Biochemist: The target is ceramide-1-phosphate transfer protein.

Its sequence is: MDDSETGFNLKVVLVSFKQCLDEKEEVLLDPYIASWKGLVRFLNSLGTIFSFISKDVVSKLRIMERLRGGPQSEHYRSLQAMVAHELSNRLVDLERRSHHPESGCRTVLRLHRALHWLQLFLEGLRTSPEDARTSALCADSYNASLAAYHPWVVRRAVTVAFCTLPTREVFLEAMNVGPPEQAVQMLGEALPFIQRVYNVSQKLYAEHSLLDLP

The starting minibinder is: SEEEEVARLTNVQILKRLIALYREKHGGSSDYFDAQLAKAEAAGPKADEKALPVIIELIIWFLDQY

Folding the sequences together gives this model.
């Protein structure tokens, strides 16, 4: 029996990232926000352990919804339109945080960095042995992504927080796609959809020198 | 080797250093976090356990800064 009538299945969430790219390979903001909301539901289903990440993500999604629903809505249809708009109108702080701490470019960059970490963590869950420690998988994925942006004391603190994570089996079961073996197979099939969105966004930000916004 | 150099700080020691960095970056009062540290230290042998939720609160703030 399929429990998806209650609204959550991680496969559905990961596959939904396919809709984030249009035929010109632009990253569309509305489905990007919707797919991220699905990831938030997954993180929240794991209990309070990921609350610090999900609260941070929710805050940033609210900023993006405000921009997308505001007077400049057409400029926030895609990440490409957003970048062009905010750069040409000087609506983004490039060297030090000052007048635009909630610019779309900065806000999406933080979501983009979080997405990189999450994709690496899920890939780690897919490829690791049954007895792998999730704290180590999380730390390895964090060190391969977000850690480069953080001072050592923040890195140490984040690693300590990962020691509270549930077992690998609990993570796989929380995906709501069947037994762990089926969750691993699903991850192999579905994670490329996140990676495509990540790669397009990464290239866009790199081309405009936006990867290190304050 | 870098993992070994990071040292095996207790949660209380990590929290103290996070609060110091928070004061440097935030520019305002750290009174709330100083009080939370004092509450954790008052727990004696459970101080590290009580420091962890406060560390997590601070992580949320720091993730937005970087």

Structural biologist: Every structure here is modeled, and every binding outcome is a prediction drawn from it rather than a measurement.

Biochemist: What does the first step, I60->G/L63->F in binder helix 4, do?

Structural biologist: It is predicted to be beneficial and becomes the parent sequence. Both original residues lean on target F52. Glycine nearly gives up that contact, while F63 keeps it and reaches target I53, D56, L146, H150 and V158. The ring probably fills a largely hydrophobic pocket better than leucine, though neither substitution is tested alone.

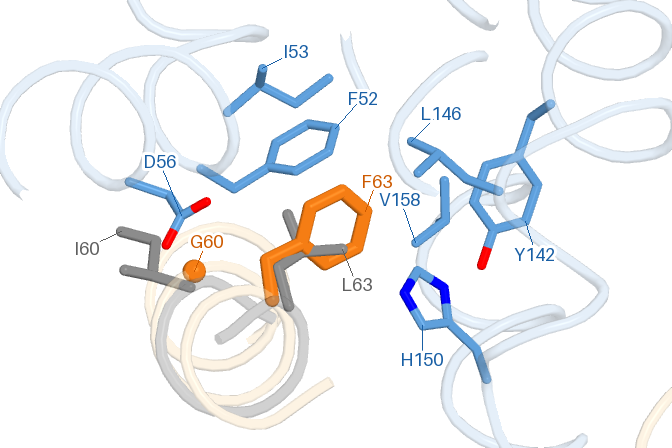
Binder I60->G/L63->F, with old side chains in gray, new ones in orange and target residues, including F52, I53, L146 and H150, in blue. Only one of the repeated predictions is pictured each time, with dashes for its possible hydrogen bonds; the text follows the consensus of the predictions, so the two can differ.

Biochemist: What about E2->D/I59->A?

Structural biologist: That is predicted to be strongly deleterious. Binder position 2, in helix 1, has no lasting target contact with either acid. In helix 4, I59 rests against target F52, A157 and V158, whereas alanine only grazes F52 and V158. Lost hydrophobic packing is a plausible contributor.

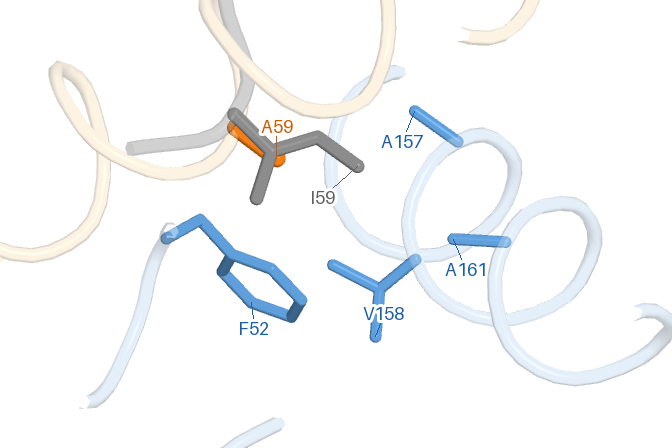
Binder I59->A beside target F52, A157, V158 and A161.

Biochemist: And I59->A by itself?

Structural biologist: The prediction is deleterious. Alanine retains target F52 but loses A157 and V158, although binder R17 picks up target W152. In this parent sequence, the larger side chain seems useful for bridging that patch. The milder penalty suggests E2->D adds harm in the previous step, which its contacts don't explain.

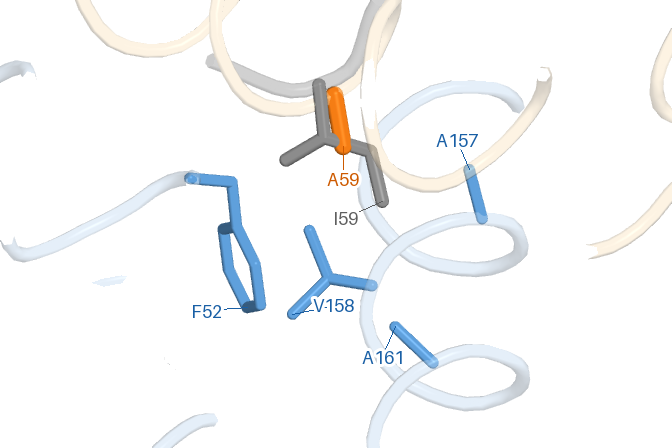
Binder I59->A with target F52, A157 and V158.

Biochemist: How does R17->K/F63->I fare?

Structural biologist: It is predicted to be deleterious. In binder helix 2, lysine trades a faint contact with target V153 for packing against W152. Isoleucine at 63 holds target F52, D56 and H150 but loses I53, L146 and V158. An underfilled pocket is the likelier cause, though the pair doesn't separate them.

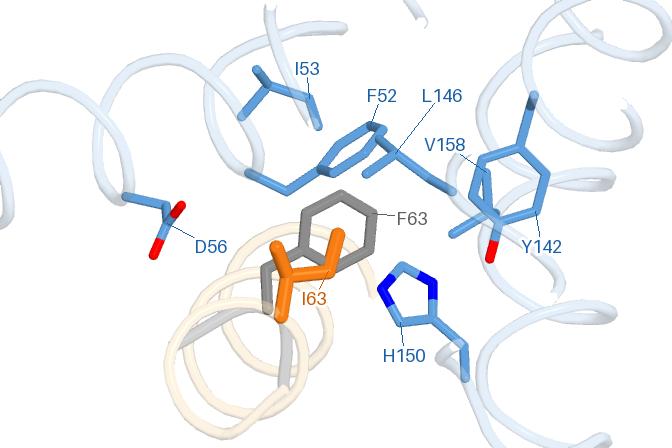
Binder F63->I among target F52, I53, D56, L146, H150 and V158.

Biochemist: What happens with two tyrosines, I14->Y/I59->Y?

Structural biologist: Together they are predicted to be strongly deleterious. Binder I14, in helix 2, lies against target R156 and A157; tyrosine adds V153 and V160 and hydrogen bonds to the backbone of V153 and A157. Binder Y59 exchanges target V158 for V154 and hydrogen bonds to Y142. Helix 1 gains contacts, but binder L18 loses target V154 and A157, and binder L52 loses target T164. The bulky rings may displace neighboring packing.

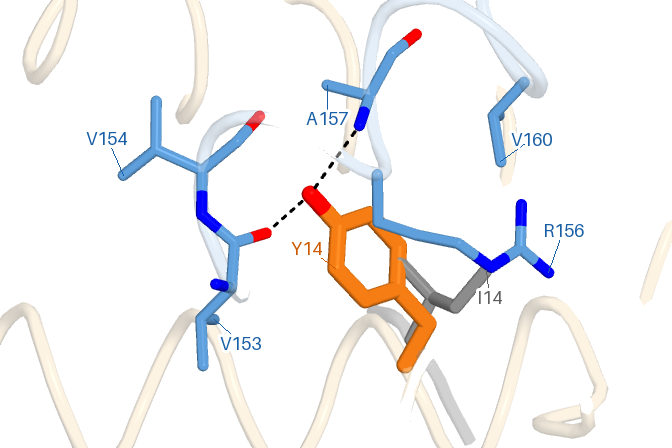
Binder I14->Y beside target V153, R156, A157 and V160.

Biochemist: And Y66->Q, at the binder's C terminus?

Structural biologist: This step is predicted to be neutral, so the parent sequence stays. Tyrosine touches target H150 and P151, with backbone hydrogen bonds to R110 and R113. Glutamine keeps H150 and makes backbone bonds to target R97, R106 and R110, while binder D64 gains hydrogen bonds to target S59 and K60. These polar contacts may offset losing the ring.

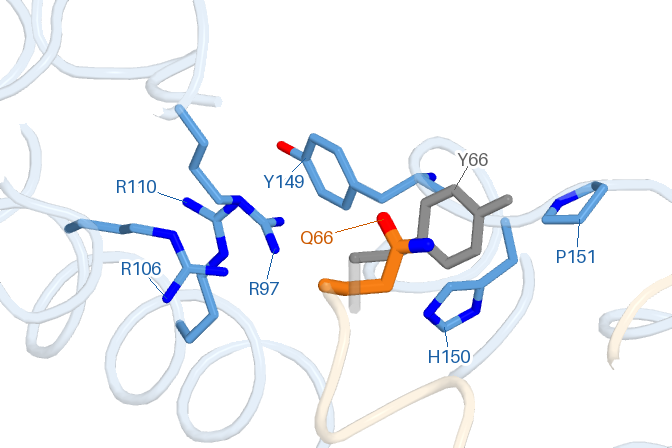
Binder Y66->Q near target R97, R106, R110, H150 and P151.

Biochemist: What comes of A7->Q/I14->D?

Structural biologist: The pair is predicted to be deleterious. Binder position 7, in helix 1, loses its backbone hydrogen bond to target R156. Aspartate at 14 forms a salt bridge with that arginine but leaves target A157, and binder L52 loses target T164. Possibly the charge pair cannot repay the lost nonpolar contact.

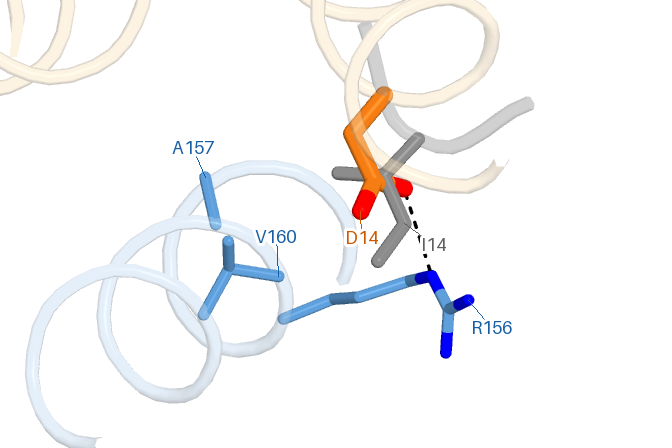
Binder I14->D with target R156, A157 and V160.

Biochemist: How about Q65->M in the terminal loop?

Structural biologist: Neutral is the prediction. Glutamine hydrogen bonds to target R97; methionine lies against it instead and makes a backbone bond to R110. Binder D64 gains polar contacts with target R106 and R110, and binder Y66 meets target Y149, while binder F63 loses target D56. The exchanges appear to balance.

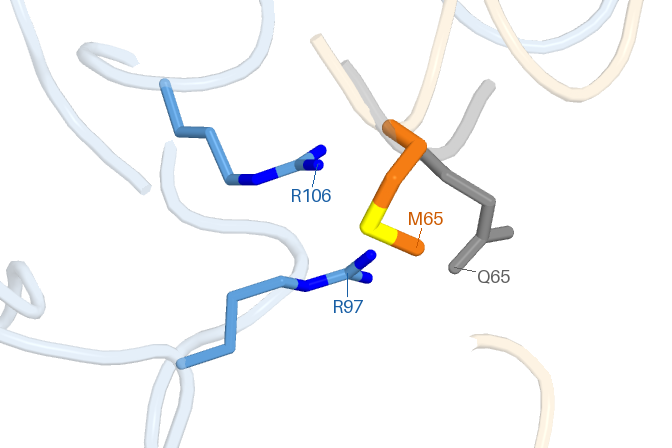
Binder Q65->M beside target R97 and R106.

Biochemist: What does A7->E/I59->A do?

Structural biologist: It is predicted to be strongly deleterious. Glutamate only brushes target R156, losing the backbone hydrogen bond without forming a salt bridge. Alanine at 59 again keeps just target F52, and binder F63 loses target D56. Since I59->A alone costs less, A7->E seems to add to the damage.

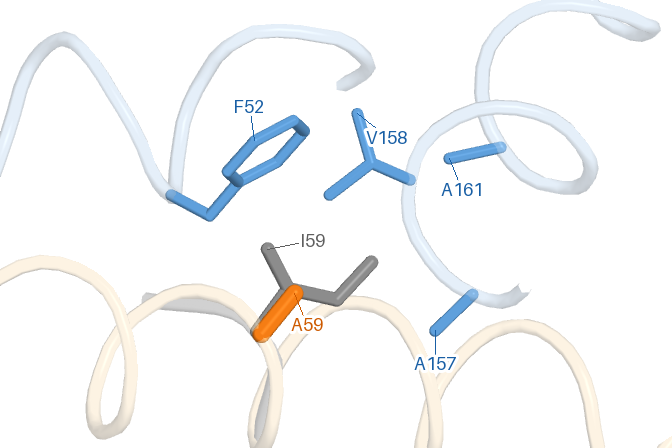
Binder I59->A facing target F52, A157 and V158.

Biochemist: And F63->D/D64->R?

Structural biologist: That step is predicted to be strongly deleterious too. Aspartate at 63 hydrogen bonds to target H150, but abandons the hydrophobic contacts and puts negative charge near target D56. In the loop, arginine at 64 lies against D56, replacing a like-charge pairing, but forfeits the salt bridge to target K60 and the backbone bond to R106. Binder I14 also loses target R156. I suspect the main cost is a charge where the ring was.

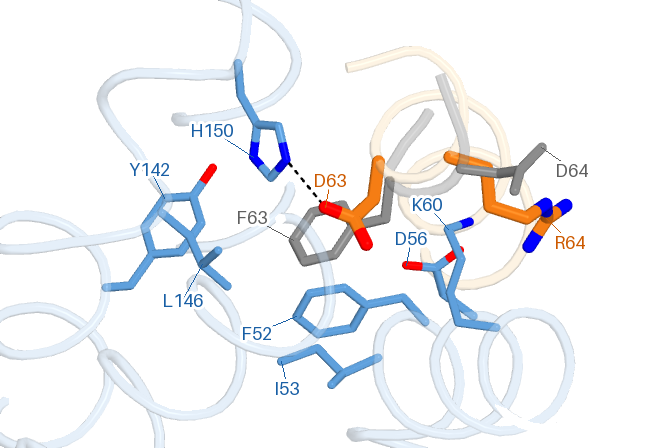
Binder F63->D/D64->R among target F52, D56, K60, L146 and H150.

Biochemist: What about N11->R/Y66->R?

Structural biologist: These substitutions are predicted to be deleterious. In binder helix 2, arginine at 11 firms up a marginal contact with target V160. Arginine at 66 makes backbone bonds to target R106 and R110 but loses R113, H150 and P151. A positive side chain may be poorly suited to so many target arginines.

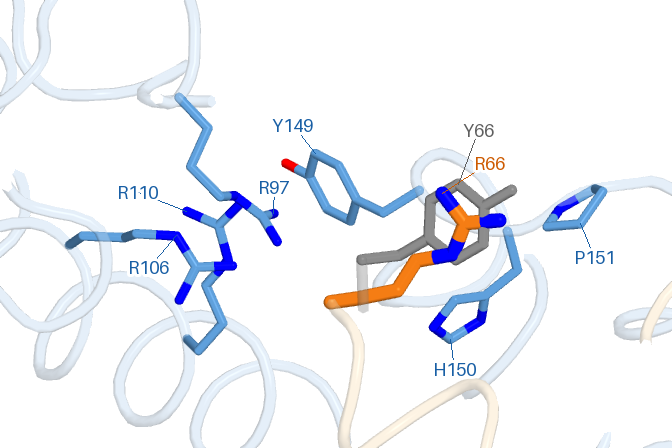
Binder Y66->R near target R106, R110, H150 and P151.

Biochemist: How does I56->V/F63->T compare?

Structural biologist: The prediction is strongly deleterious. In helix 4, binder I56 contacts target I49 and A161, whereas valine meets F52 instead. Threonine at 63 keeps only target D56, and binder L52 loses target T164. Each replacement of F63 comes with a second substitution, but the pattern suggests this pocket prefers a large hydrophobic ring.

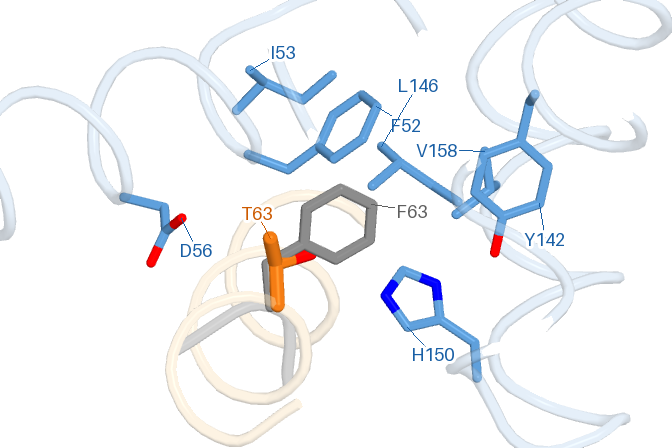
Binder F63->T with target F52, I53, D56, L146 and V158.

Biochemist: And F62->W/Y66->E?

Structural biologist: It is predicted to be neutral. Tryptophan in helix 4 keeps the contact with target V154 and adds P151. Glutamate loses the tyrosine's packing but makes backbone bonds to target R106 and R110, where its charge should be welcome. Gains elsewhere, including a salt bridge from binder E3 to target R155, may offset packing lost by binder L18 and L52.

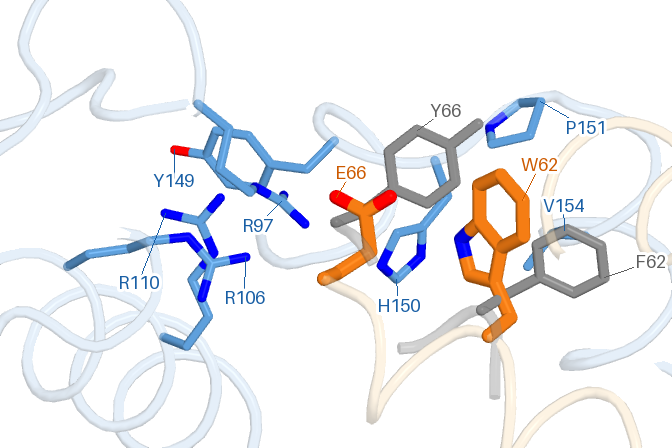
Binder F62->W/Y66->E beside target R106, R110, P151 and V154.

Biochemist: What does A7->Q do alone?

Structural biologist: Alone, it is predicted to be neutral. The backbone bond to target R156 survives this time. Binder L21 and Y66 gain target P151 and Y149, respectively, while binder F63 loses target D56. This points to I14->D, or the combination, as the liability in the earlier pair.

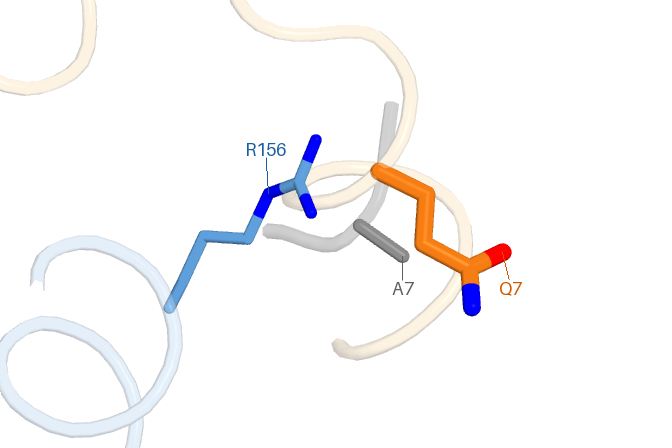
Binder A7->Q next to target R156.

Biochemist: And I59->L?

Structural biologist: That is also predicted to be neutral. Leucine covers the same target F52, A157 and V158, though binder L52 loses target T164. A similar hydrophobic volume apparently serves despite the different branching.

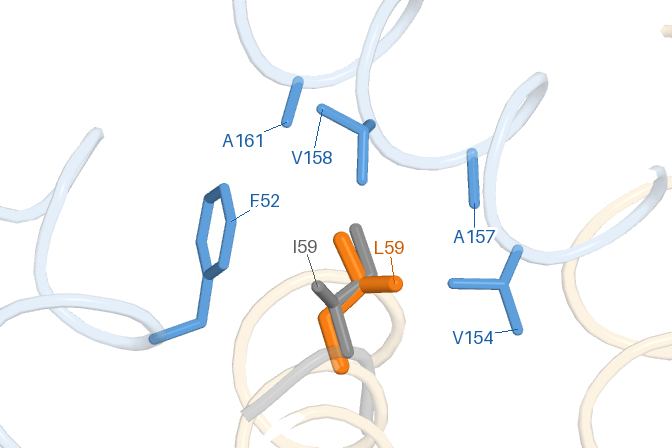
Binder I59->L against target F52, A157 and V158.

Biochemist: What happens with D64->L?

Structural biologist: It is predicted to be beneficial and enters the parent sequence. Aspartate has a salt bridge to target K60 and a backbone bond to R106, but sits near the negative D56. Leucine instead nestles against target V57, K60 and A114. Relieving repulsion while adding nonpolar contact probably outweighs the lost bonds. Helix 4 contacts also rearrange: target F52 now meets binder E57 rather than I59 and F63, and binder I59 gains target I49 and V154.

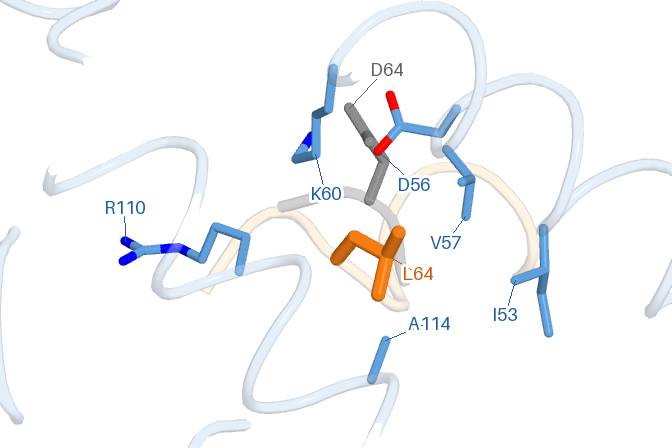
Binder D64->L, with the old binder laid onto the new pose, near target D56, V57, K60 and A114.

Biochemist: How does A20->K/I59->A fare on that parent sequence?

Structural biologist: The pair is predicted to be beneficial and is carried forward. Binder position 20, in helix 2, has no stable target contact before or after. Alanine at 59 keeps target A157 and V158 while losing I49 and V154, and binder L64 shifts from target V57 and K60 to L146. The smaller residue may let the rearranged helix settle differently, but the contacts don't clearly explain the gain, and neither substitution can take sole credit.

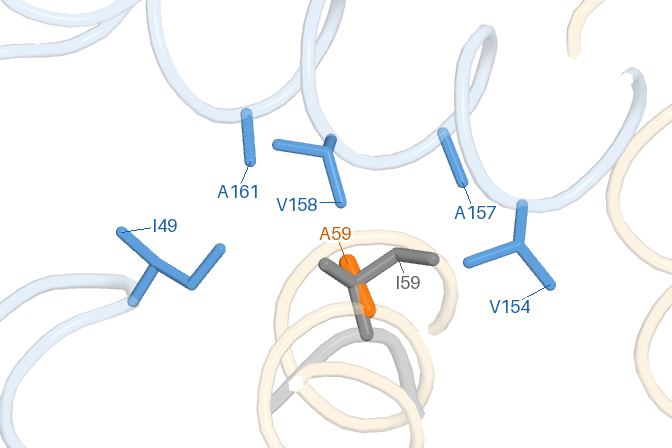
Binder I59->A among target I49, V154, A157 and V158.

Biochemist: And I14->V?

Structural biologist: This substitution is predicted to be neutral and is not kept. Valine touches target R156 as isoleucine does, and binder V6 and L9 gain backbone bonds to that arginine. A compact nonpolar side chain seems sufficient.

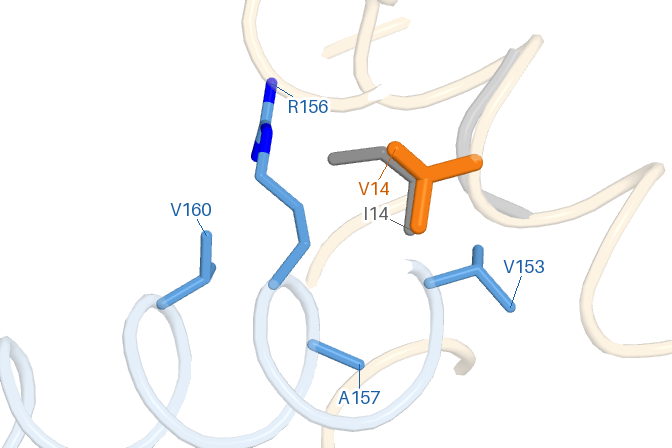
Binder I14->V beside target V153, R156, A157 and V160.

Biochemist: Which design ranks best overall?

Structural biologist: The one carrying A20->K/I59->A/I60->G/L63->F/D64->L. It is predicted to bind far better than the start, with a confidently modeled interface.

Its sequence is: SEEEEVARLTNVQILKRLIKLYREKHGGSSDYFDAQLAKAEAAGPKADEKALPVIIELAGWFFLQY

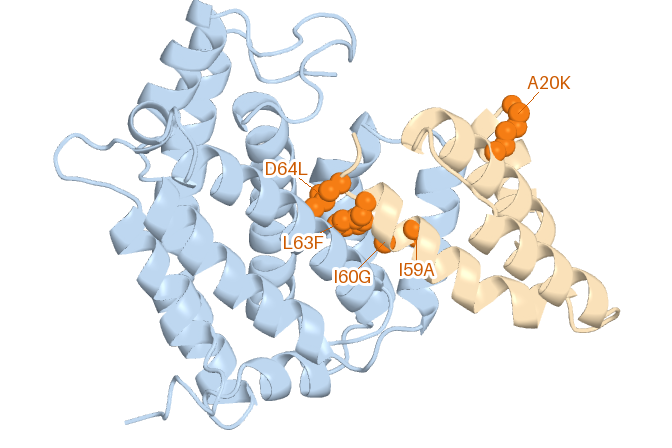
The whole final complex, with the target in pale blue, the binder in pale orange and side chains that differ from the start as orange spheres.

Biochemist: So what does this target want from a binder?

Structural biologist: The predictions favor a large hydrophobic ring at binder position 63, which ends up against target I53, W117, Y142, L146 and V158, and leucine at 64, against target A114 and L146. Nonpolar binder L18, I55, I56 and F62 extend the interface along the target helix running through V153 to T164. Position 14 suits isoleucine or valine beside target R156.

Binder position 59 depends on context: isoleucine or leucine is favored alongside D64, while alanine fits alongside L64 and K20. Positions 65 and 66 are more tolerant, perhaps because backbone bonds to the target's arginines survive substitution. The predictions disfavor designs with small or polar residues at 63, an acid at 64 near target D56, aspartate at 14, paired tyrosines at 14 and 59, or arginine at 66, though most of those warnings rest on paired substitutions.